User: How does this antibody Fv sit on its target, phosphoribosyl-AMP cyclohydrolase from Lacticaseibacillus paracasei?

Target: MITLDWEKANGLITTVVQDATTKQVLMVAYMNQESLAKTMATGETWFWSRSRKTLWHKGATSGNIQMVKTIAVDCDADTLLVTVDPAGPACHTGHISCFYRHYPEGKDLT

Starting design: VH: QVQLQESGPGLVKPSQTLSLTCSFSGFSLSETFHTDGWIRQPSGKGLEWLAHILYDGATVYNPSLKSRLTISKDTSKNQVSLKITSVTAADTAVYFCAHSENGPRYLQYWGQGTLVTVSS VL: DIQMTQSTSSLSASVGDRVTITCRASQSVNYYLNWYQQKPGKAVKLLIYYAKRLQSGVPSRFSGSGSGTDYTLTISSLQQEDFATYFCQQSDGDLVTFGQGTKLEIK

This is the structural model for those sequences.
């Protein structure tokens, strides 16, 4: 059993979400112990919303559920890589990935 | 490729225990996030869900049958089993096992089914 | 208990037709609605999961739609191999229930 470093992460583990098929990075979000437990129990991504200070079931309203394929832990045990089969766009803007703008100009990458 | 095969007794006498086994190939029950279940279909009728077992061993049963059902898995044999106690003619059906790689919400792969007849 | 109703038990159609099969839940199932195809002597096949997501290997003529309590499976141009029985299934929560099935028959 691997133990995550919750103390180093200040109770919020950074979570990178990647498409299991295309390997595209879709979004980055955060998990506390409760949202990770719900992710493990359901096989669907649950996050902690820092802005709303509440659990966030990704896709619950839109139907764009992210079905978990694998979870990897980084070498410091403070970050997760979650590969998913997404039911739809990861971004509420309708983009497949939340990483659709070029820095610093802000032009769409695609 | 994931394949499932049901194995069962064919004929069971009333009041006995029905035991079914589902054997898997192309997937290991030691992996995470899989869900495995049993569904039955009496002749000419619809599908009736019986039970699920999750990758962590948690079980969920159809409430109308729960007192008679036991689902279990053996990861070393790559098998999931179902027992139904105190069977009657109402338990005559084709029994399917089914599998999901991605949690309990849907069942991606099904076996061909095995007929179980409960008769004196 | 969530009850699933497929109001049509049998439907006749011809090859090439557009076919729609409906499923109604007794309460919202929040997109946790799946569609399965059953043919005699064959394993049951998942077609659509999460209301609209096409399972790998399923032809694109199949599509799913709906939300809340009302869901639809559509076959855009019916093929000979599509004559089968179709079941909807919900999994909102811990329990699983199926609709009673809609048998699609050749006209």
């Amino acid at each position: 059993m691997i133990t995550l470093d919750w103390e180093k992460a200040n109770g919020l583990i950074t979570t990178v979400v990647q498409d299991a098929t295309t390997k595209q990075v879709l979004m980055v979000a955060y998990m506390n112990q409760e949202s990770l437990a719900k992710t493990m129990a359901t096989g669907e991504t649950w996050f902690w919303s820092r802005s709303r200070k509440t659990l966030w079931h990704k896709g619950a309203t839109s139907g764009n559920i992210q079905m978990v394929k694998t979870i990897a832990v980084d070498c410091d045990a403070d970050t997760l890589l979650v590969t998913v089969d997404p039911a739809g766009p990861a971004c509420h803007t309708g983009h497949i990935s939340c990483f659709y703008r070029h820095y610093p100009e802000g032009k769409d990458l695609t | 490729q994931v394949q499932l095969q049901e194995s069962g007794p064919g004929l069971v006498k009333p009041s006995q225990t029905l035991s079914l086994t589902c054997s898997f190939s192309g997937f290991s029950l030691s992996e995470t996030f899989h869900t495995d279940g049993w569904i039955r279909q009496p002749s000419g009728k619809g599908l009736e869900w019986l039970a699920h077992i999750l990758y962590d061993g948690a079980t969920v049963y159809n409430p109308s049958l729960k007192s008679r059902l036991t689902i279990s898995k053996d990861t070393s044999k790559n098998q999931v089993s179902l027992k139904i106690t105190s069977v009657t003619a109402a338990d005559t059906a084709v029994y399917f096992c089914a599998h999901s790689e991605n949690g309990p919400r849907y069942l991606q792969y099904w076996g061909q089914g095995t007929l179980v007849t409960v008769s004196s | 208990d969530i009850q699933m109703t497929q109001s049509t038990s049998s439907l006749s159609a011809s090859v090439g037709d557009r076919v729609t099969i409906t499923c109604r839940a007794s309460q919202s199932v929040n997109y946790y609605l799946n569609w399965y195809q059953q043919k005699p002597g064959k394993a049951v096949k998942l077609l659509i999961y999460y209301a609209k997501r096409l399972q790998s290997g399923v032809p694109s003529r199949f599509s799913g739609s709906g939300s809340g309590t009302d869901y639809t499976l559509t076959i855009s141009s019916l093929q000979q191999e599509d004559f089968a029985t179709y079941f909807c299934q919900q999994s909102d929560g811990d329990l699983v229930t199926f609709g009673q099935g809609t048998k699609l028959e050749i006209k």

Expert: All structures and binding effects here are computed, not measured. HC and LC mark the binder's heavy and light chains, each numbered sequentially; unprefixed residues are the target's.

HC F33, in CDR-H1, nestles against M40, G43, V68 and I71. HC Y106, LC Y49 and LC Y50 gather around M67. HC R105 forms a salt bridge with E44, and LC R53 another with D85.

User: HC Y55W, HC E101G and LC R53N: good idea or bad idea for binding?

Expert: Neither, really. Predicted binding holds steady, so the parent stays. HC W55 trades a hydrogen bond to the M40 backbone for packing, and HC G101 only grazes K69. In CDR-L2, neutral LC N53 loses the D85 salt bridge but still touches A87. A new hydrogen bond from HC N102 to D85 may compensate.

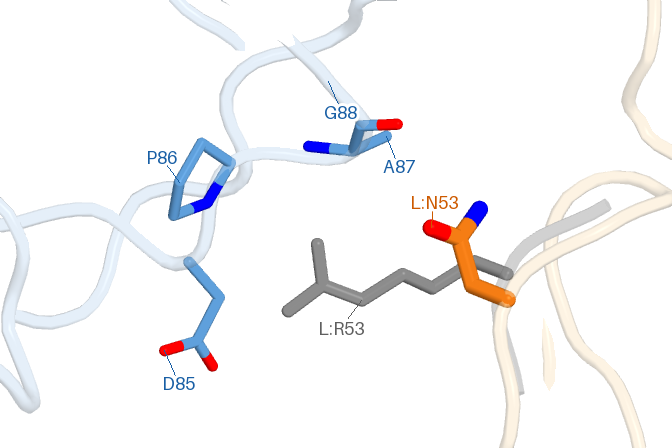
LC R53N beside D85, P86 and A87, with the old side chain gray, the new orange and target residues blue. Dashes in these pictures mark polar contacts in a single prediction; a bond that most other predictions lack is treated as absent in the text.

User: Give me a call on HC L54R, HC N102S and LC K52R: keep, cut, or indifferent?

Expert: Keep; modelled binding improves, and this becomes the parent. HC R54, in CDR-H2, hydrogen-bonds to the A41 backbone and LC R52 to the S62 backbone, where their predecessors hardly touched. HC S102 lets go of K69 but holds the V68 backbone. Arginine's reach and hydrogen-bond donors plausibly help, though no edit is isolated.

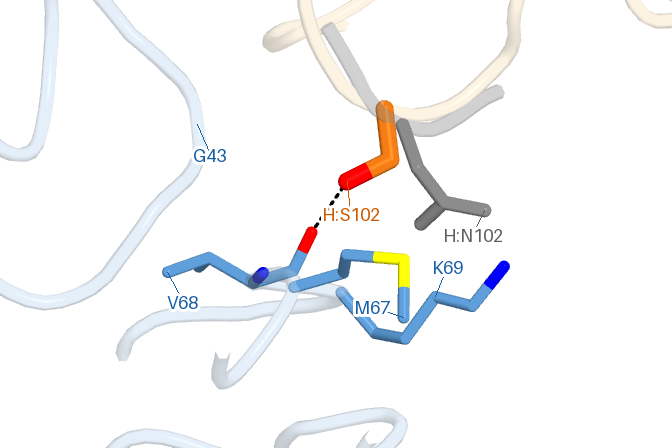
HC N102S with M67, V68 and K69.

User: What happens to affinity with LC Y32Q, LC Y49M, LC Y50W and LC R53Y?

Expert: Predicted affinity falls, so the parent stands. The replaced tyrosines' hydrogen bonds to E44, H57 and D85 vanish, along with the D85 salt bridge. LC W50 and LC Y53 both lie against A87, but that packing apparently cannot replace the polar network.

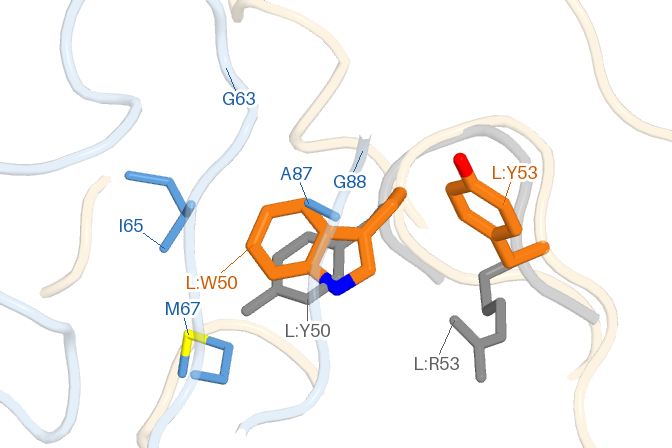
LC Y50W and LC R53Y near I65, M67 and A87, with the old binder overlaid on the new pose.

User: Are HC V60A, HC S102N, LC V29I and LC R53N a good idea or a bad one?

Expert: Neither; computed binding is about level, and the parent stays. HC A60 and LC I29 make no lasting target contact. HC N102 adds packing on M67, while LC N53 gives up D85 and P86 for A87.

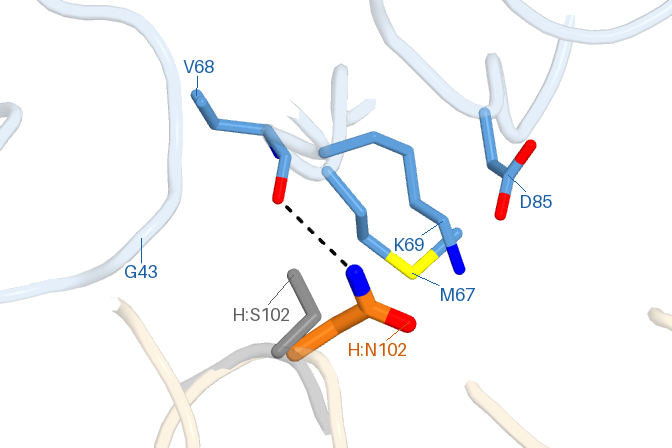
HC S102N near M67, V68 and D85.

User: HC F33N: keep, cut, or indifferent?

Expert: Cut; predicted binding worsens sharply. The phenylalanine ring covers the largely nonpolar patch of M40, G43, V68 and I71, which small, polar asparagine probably cannot do. This design has no reliable placement, so its new contacts are unknown.

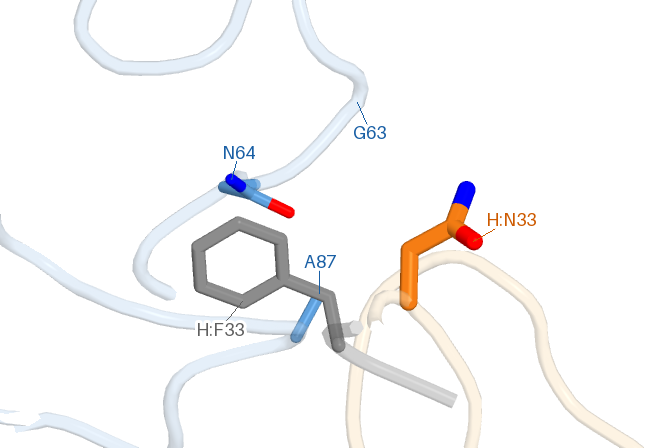
HC F33N with G63, N64 and A87, the old binder overlaid on the new pose.

User: How does affinity respond to HC T32L, HC Y106F, LC R53N and LC D92Y?

Expert: It rises slightly in the prediction, making this the parent. HC F106 still rests on M67, suggesting the hydroxyl is dispensable. LC N53 again exchanges the D85 salt bridge for A87 packing, and the other two edited residues stay off the target. With polar contacts also lost elsewhere, the contacts don't explain the gain.

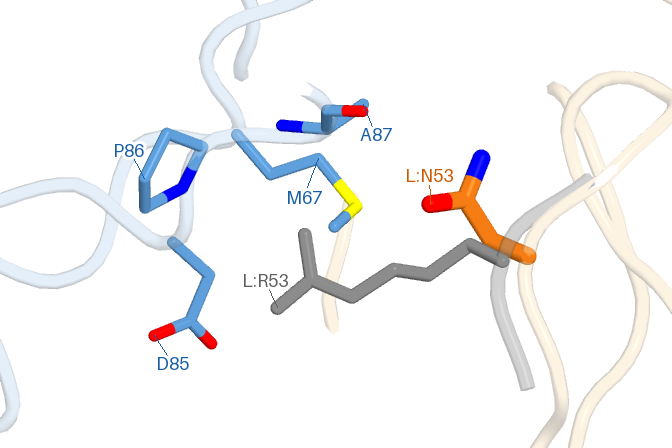
LC R53N with M67, D85, P86 and A87.

User: HC R105V: good idea or bad?

Expert: Good idea; predicted affinity rises, and the edit carries forward. This CDR-H3 position loses its E44 salt bridge, and valine makes no stable contact. However, neighbouring HC P104 now settles against E44 and M67, and LC N30 hydrogen-bonds to the A60 backbone. The smaller residue may let the loop seat differently.

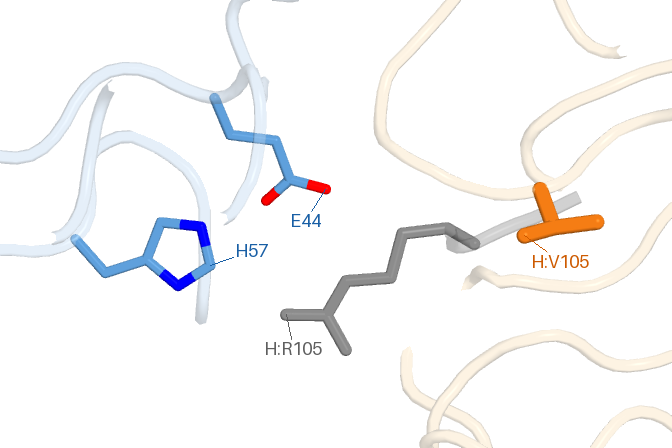
HC R105V with E44 and H57.

User: Your call on HC R54F, HC P104Y, LC N30L and LC Y32H?

Expert: Cut; modelled binding is far worse. In the parent, these positions hydrogen-bond to A41, A60 and E44 and pack against E44 and M67. The new pose is too uncertain to read, and this design alone cannot assign blame.

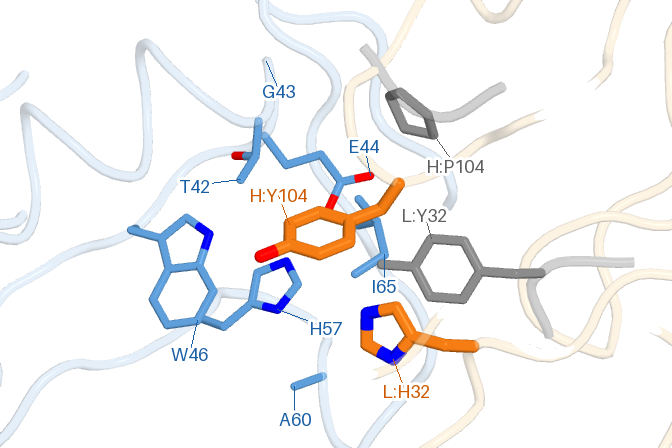
HC P104Y and LC Y32H near E44, W46 and H57.

User: What happens to affinity with HC P104Y alone?

Expert: Predicted affinity falls steeply, so proline stays. Tyrosine touches T42 and E44 but leaves M67. Proline's compact ring and constrained backbone probably fit here better than a bulky aromatic. This edit could by itself account for the previous drop, though its companions there are not cleared.

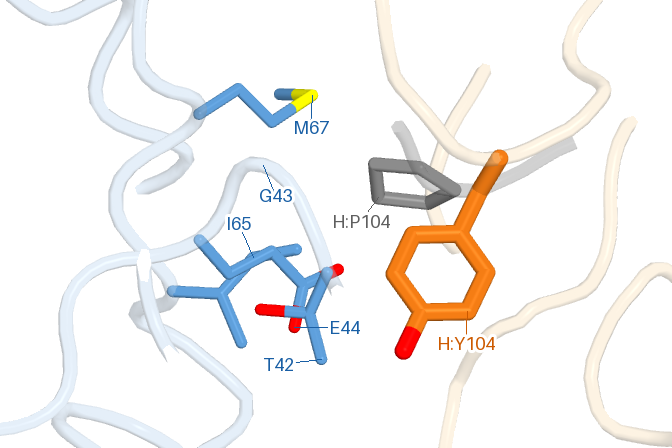
HC P104Y among T42, E44 and M67.

User: Is HC S102L good or bad for binding?

Expert: Neither; expected binding holds steady, and serine stays. Serine touches M67, whereas leucine leans on T42 and G43. HC F33 loses G43 and HC F106 loses M67, so packing seems merely redistributed.

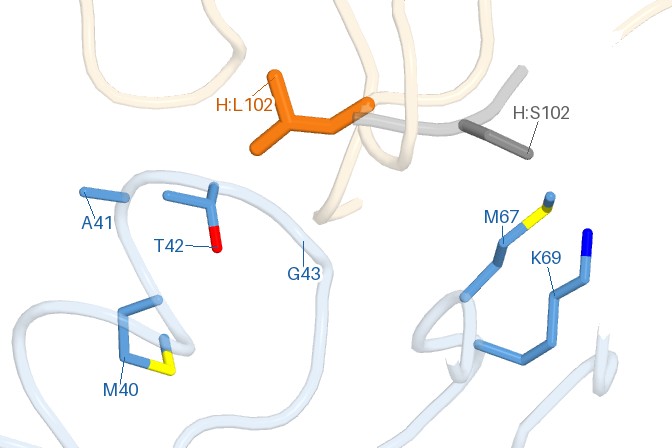
HC S102L near T42, G43 and M67.

User: Keep or cut HC E101G, HC P104G, LC N30G and LC Y31F?

Expert: Cut; computed binding worsens. The glycines remove, respectively, a K69 salt bridge, close packing on E44 and M67, and the A60 hydrogen bond. They may also loosen the loops. LC F31 adds contact with T61, and new hydrogen bonds form elsewhere, apparently without making up the loss.

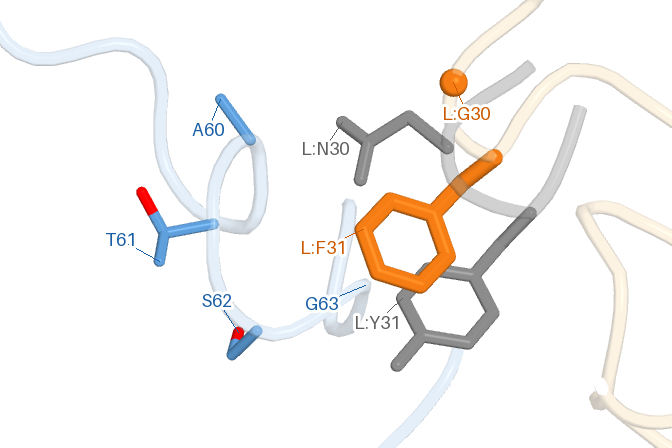
LC Y31F and LC N30G along A60, T61, S62 and G63.

User: What does HC E31T do to affinity?

Expert: Predicted affinity rises slightly, and this becomes the parent. Neither residue at this CDR-H1 position steadily touches the target, so the contacts offer no explanation.

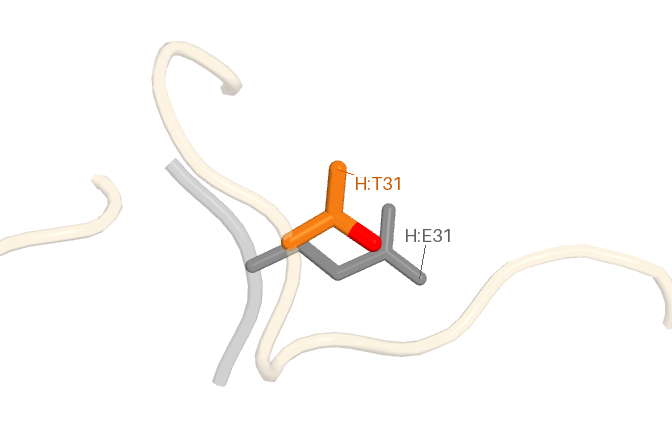
HC E31T, with no target residue near enough to draw.

User: HC D36V, HC V105R and LC Y31F: good idea or bad?

Expert: Neither; modelled binding barely moves, so the parent remains. HC V36 stays off the target, LC F31 adds S62 packing, and HC R105 regains the E44 salt bridge. Valine's earlier advantage may depend on context or be masked by the other edits.

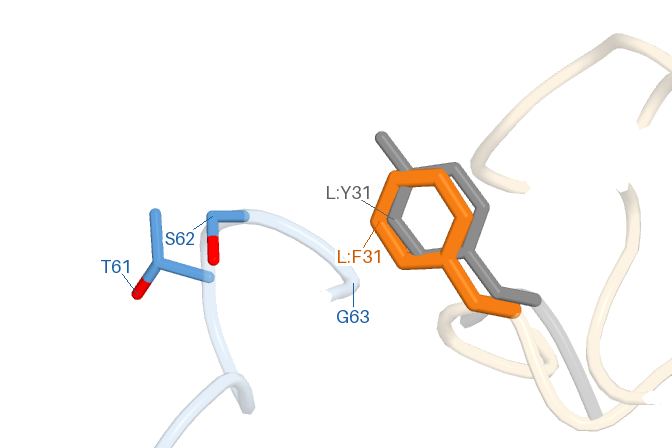
LC Y31F beside T61, S62 and G63.

User: LC N53I: keep, cut, or indifferent?

Expert: Indifferent; predicted binding is flat, and asparagine stays. Both side chains rest on A87, so extra hydrophobicity appears to buy little here.

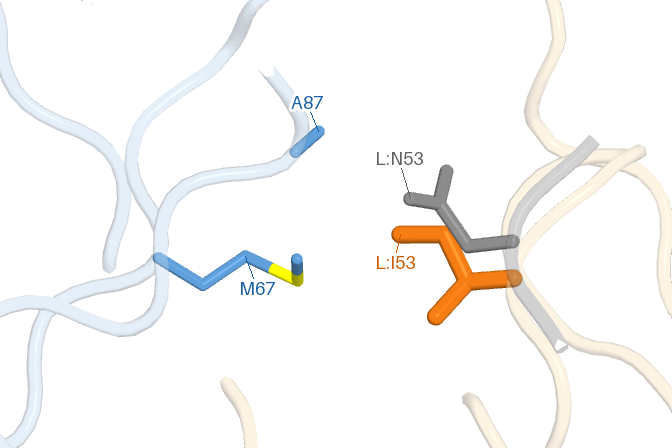
LC N53I with M67 and A87.

User: Which design comes out best, and what does this target want?

Expert: The best carries HC E31T, HC T32L, HC L54R, HC N102S, HC R105V, HC Y106F, LC K52R, LC R53N and LC D92Y. Its predicted binding is far better than the start's, with moderate confidence in the interface.

Final design: VH: QVQLQESGPGLVKPSQTLSLTCSFSGFSLSTLFHTDGWIRQPSGKGLEWLAHIRYDGATVYNPSLKSRLTISKDTSKNQVSLKITSVTAADTAVYFCAHSESGPVFLQYWGQGTLVTVSS VL: DIQMTQSTSSLSASVGDRVTITCRASQSVNYYLNWYQQKPGKAVKLLIYYARNLQSGVPSRFSGSGSGTDYTLTISSLQQEDFATYFCQQSYGDLVTFGQGTKLEIK

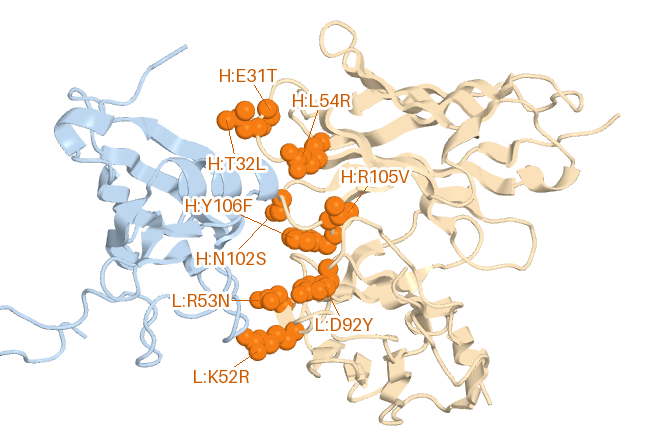
The final complex, target pale blue and binder pale orange, with side chains changed from the start as orange spheres.

The predictions most clearly favor phenylalanine at HC 33, against M40, V68 and I71, and compact proline at HC 104, against E44 and M67. Aromatic HC F106, LC Y49 and LC Y50 also surround M67, while LC Y32 hydrogen-bonds to E44. Grouped edits give weaker support to hydrogen-bonding arginines at HC 54 and LC 52, asparagine at LC 30, and glutamate at HC 101 facing K69.

The starting salt bridges to E44 and D85 look dispensable, with valine serving at HC 105 and asparagine or isoleucine at LC 53. The predictions disfavor a small polar residue at HC 33, a bulky aromatic at HC 104, replacing the LC tyrosines together, and stripping several contacting loop residues to glycine.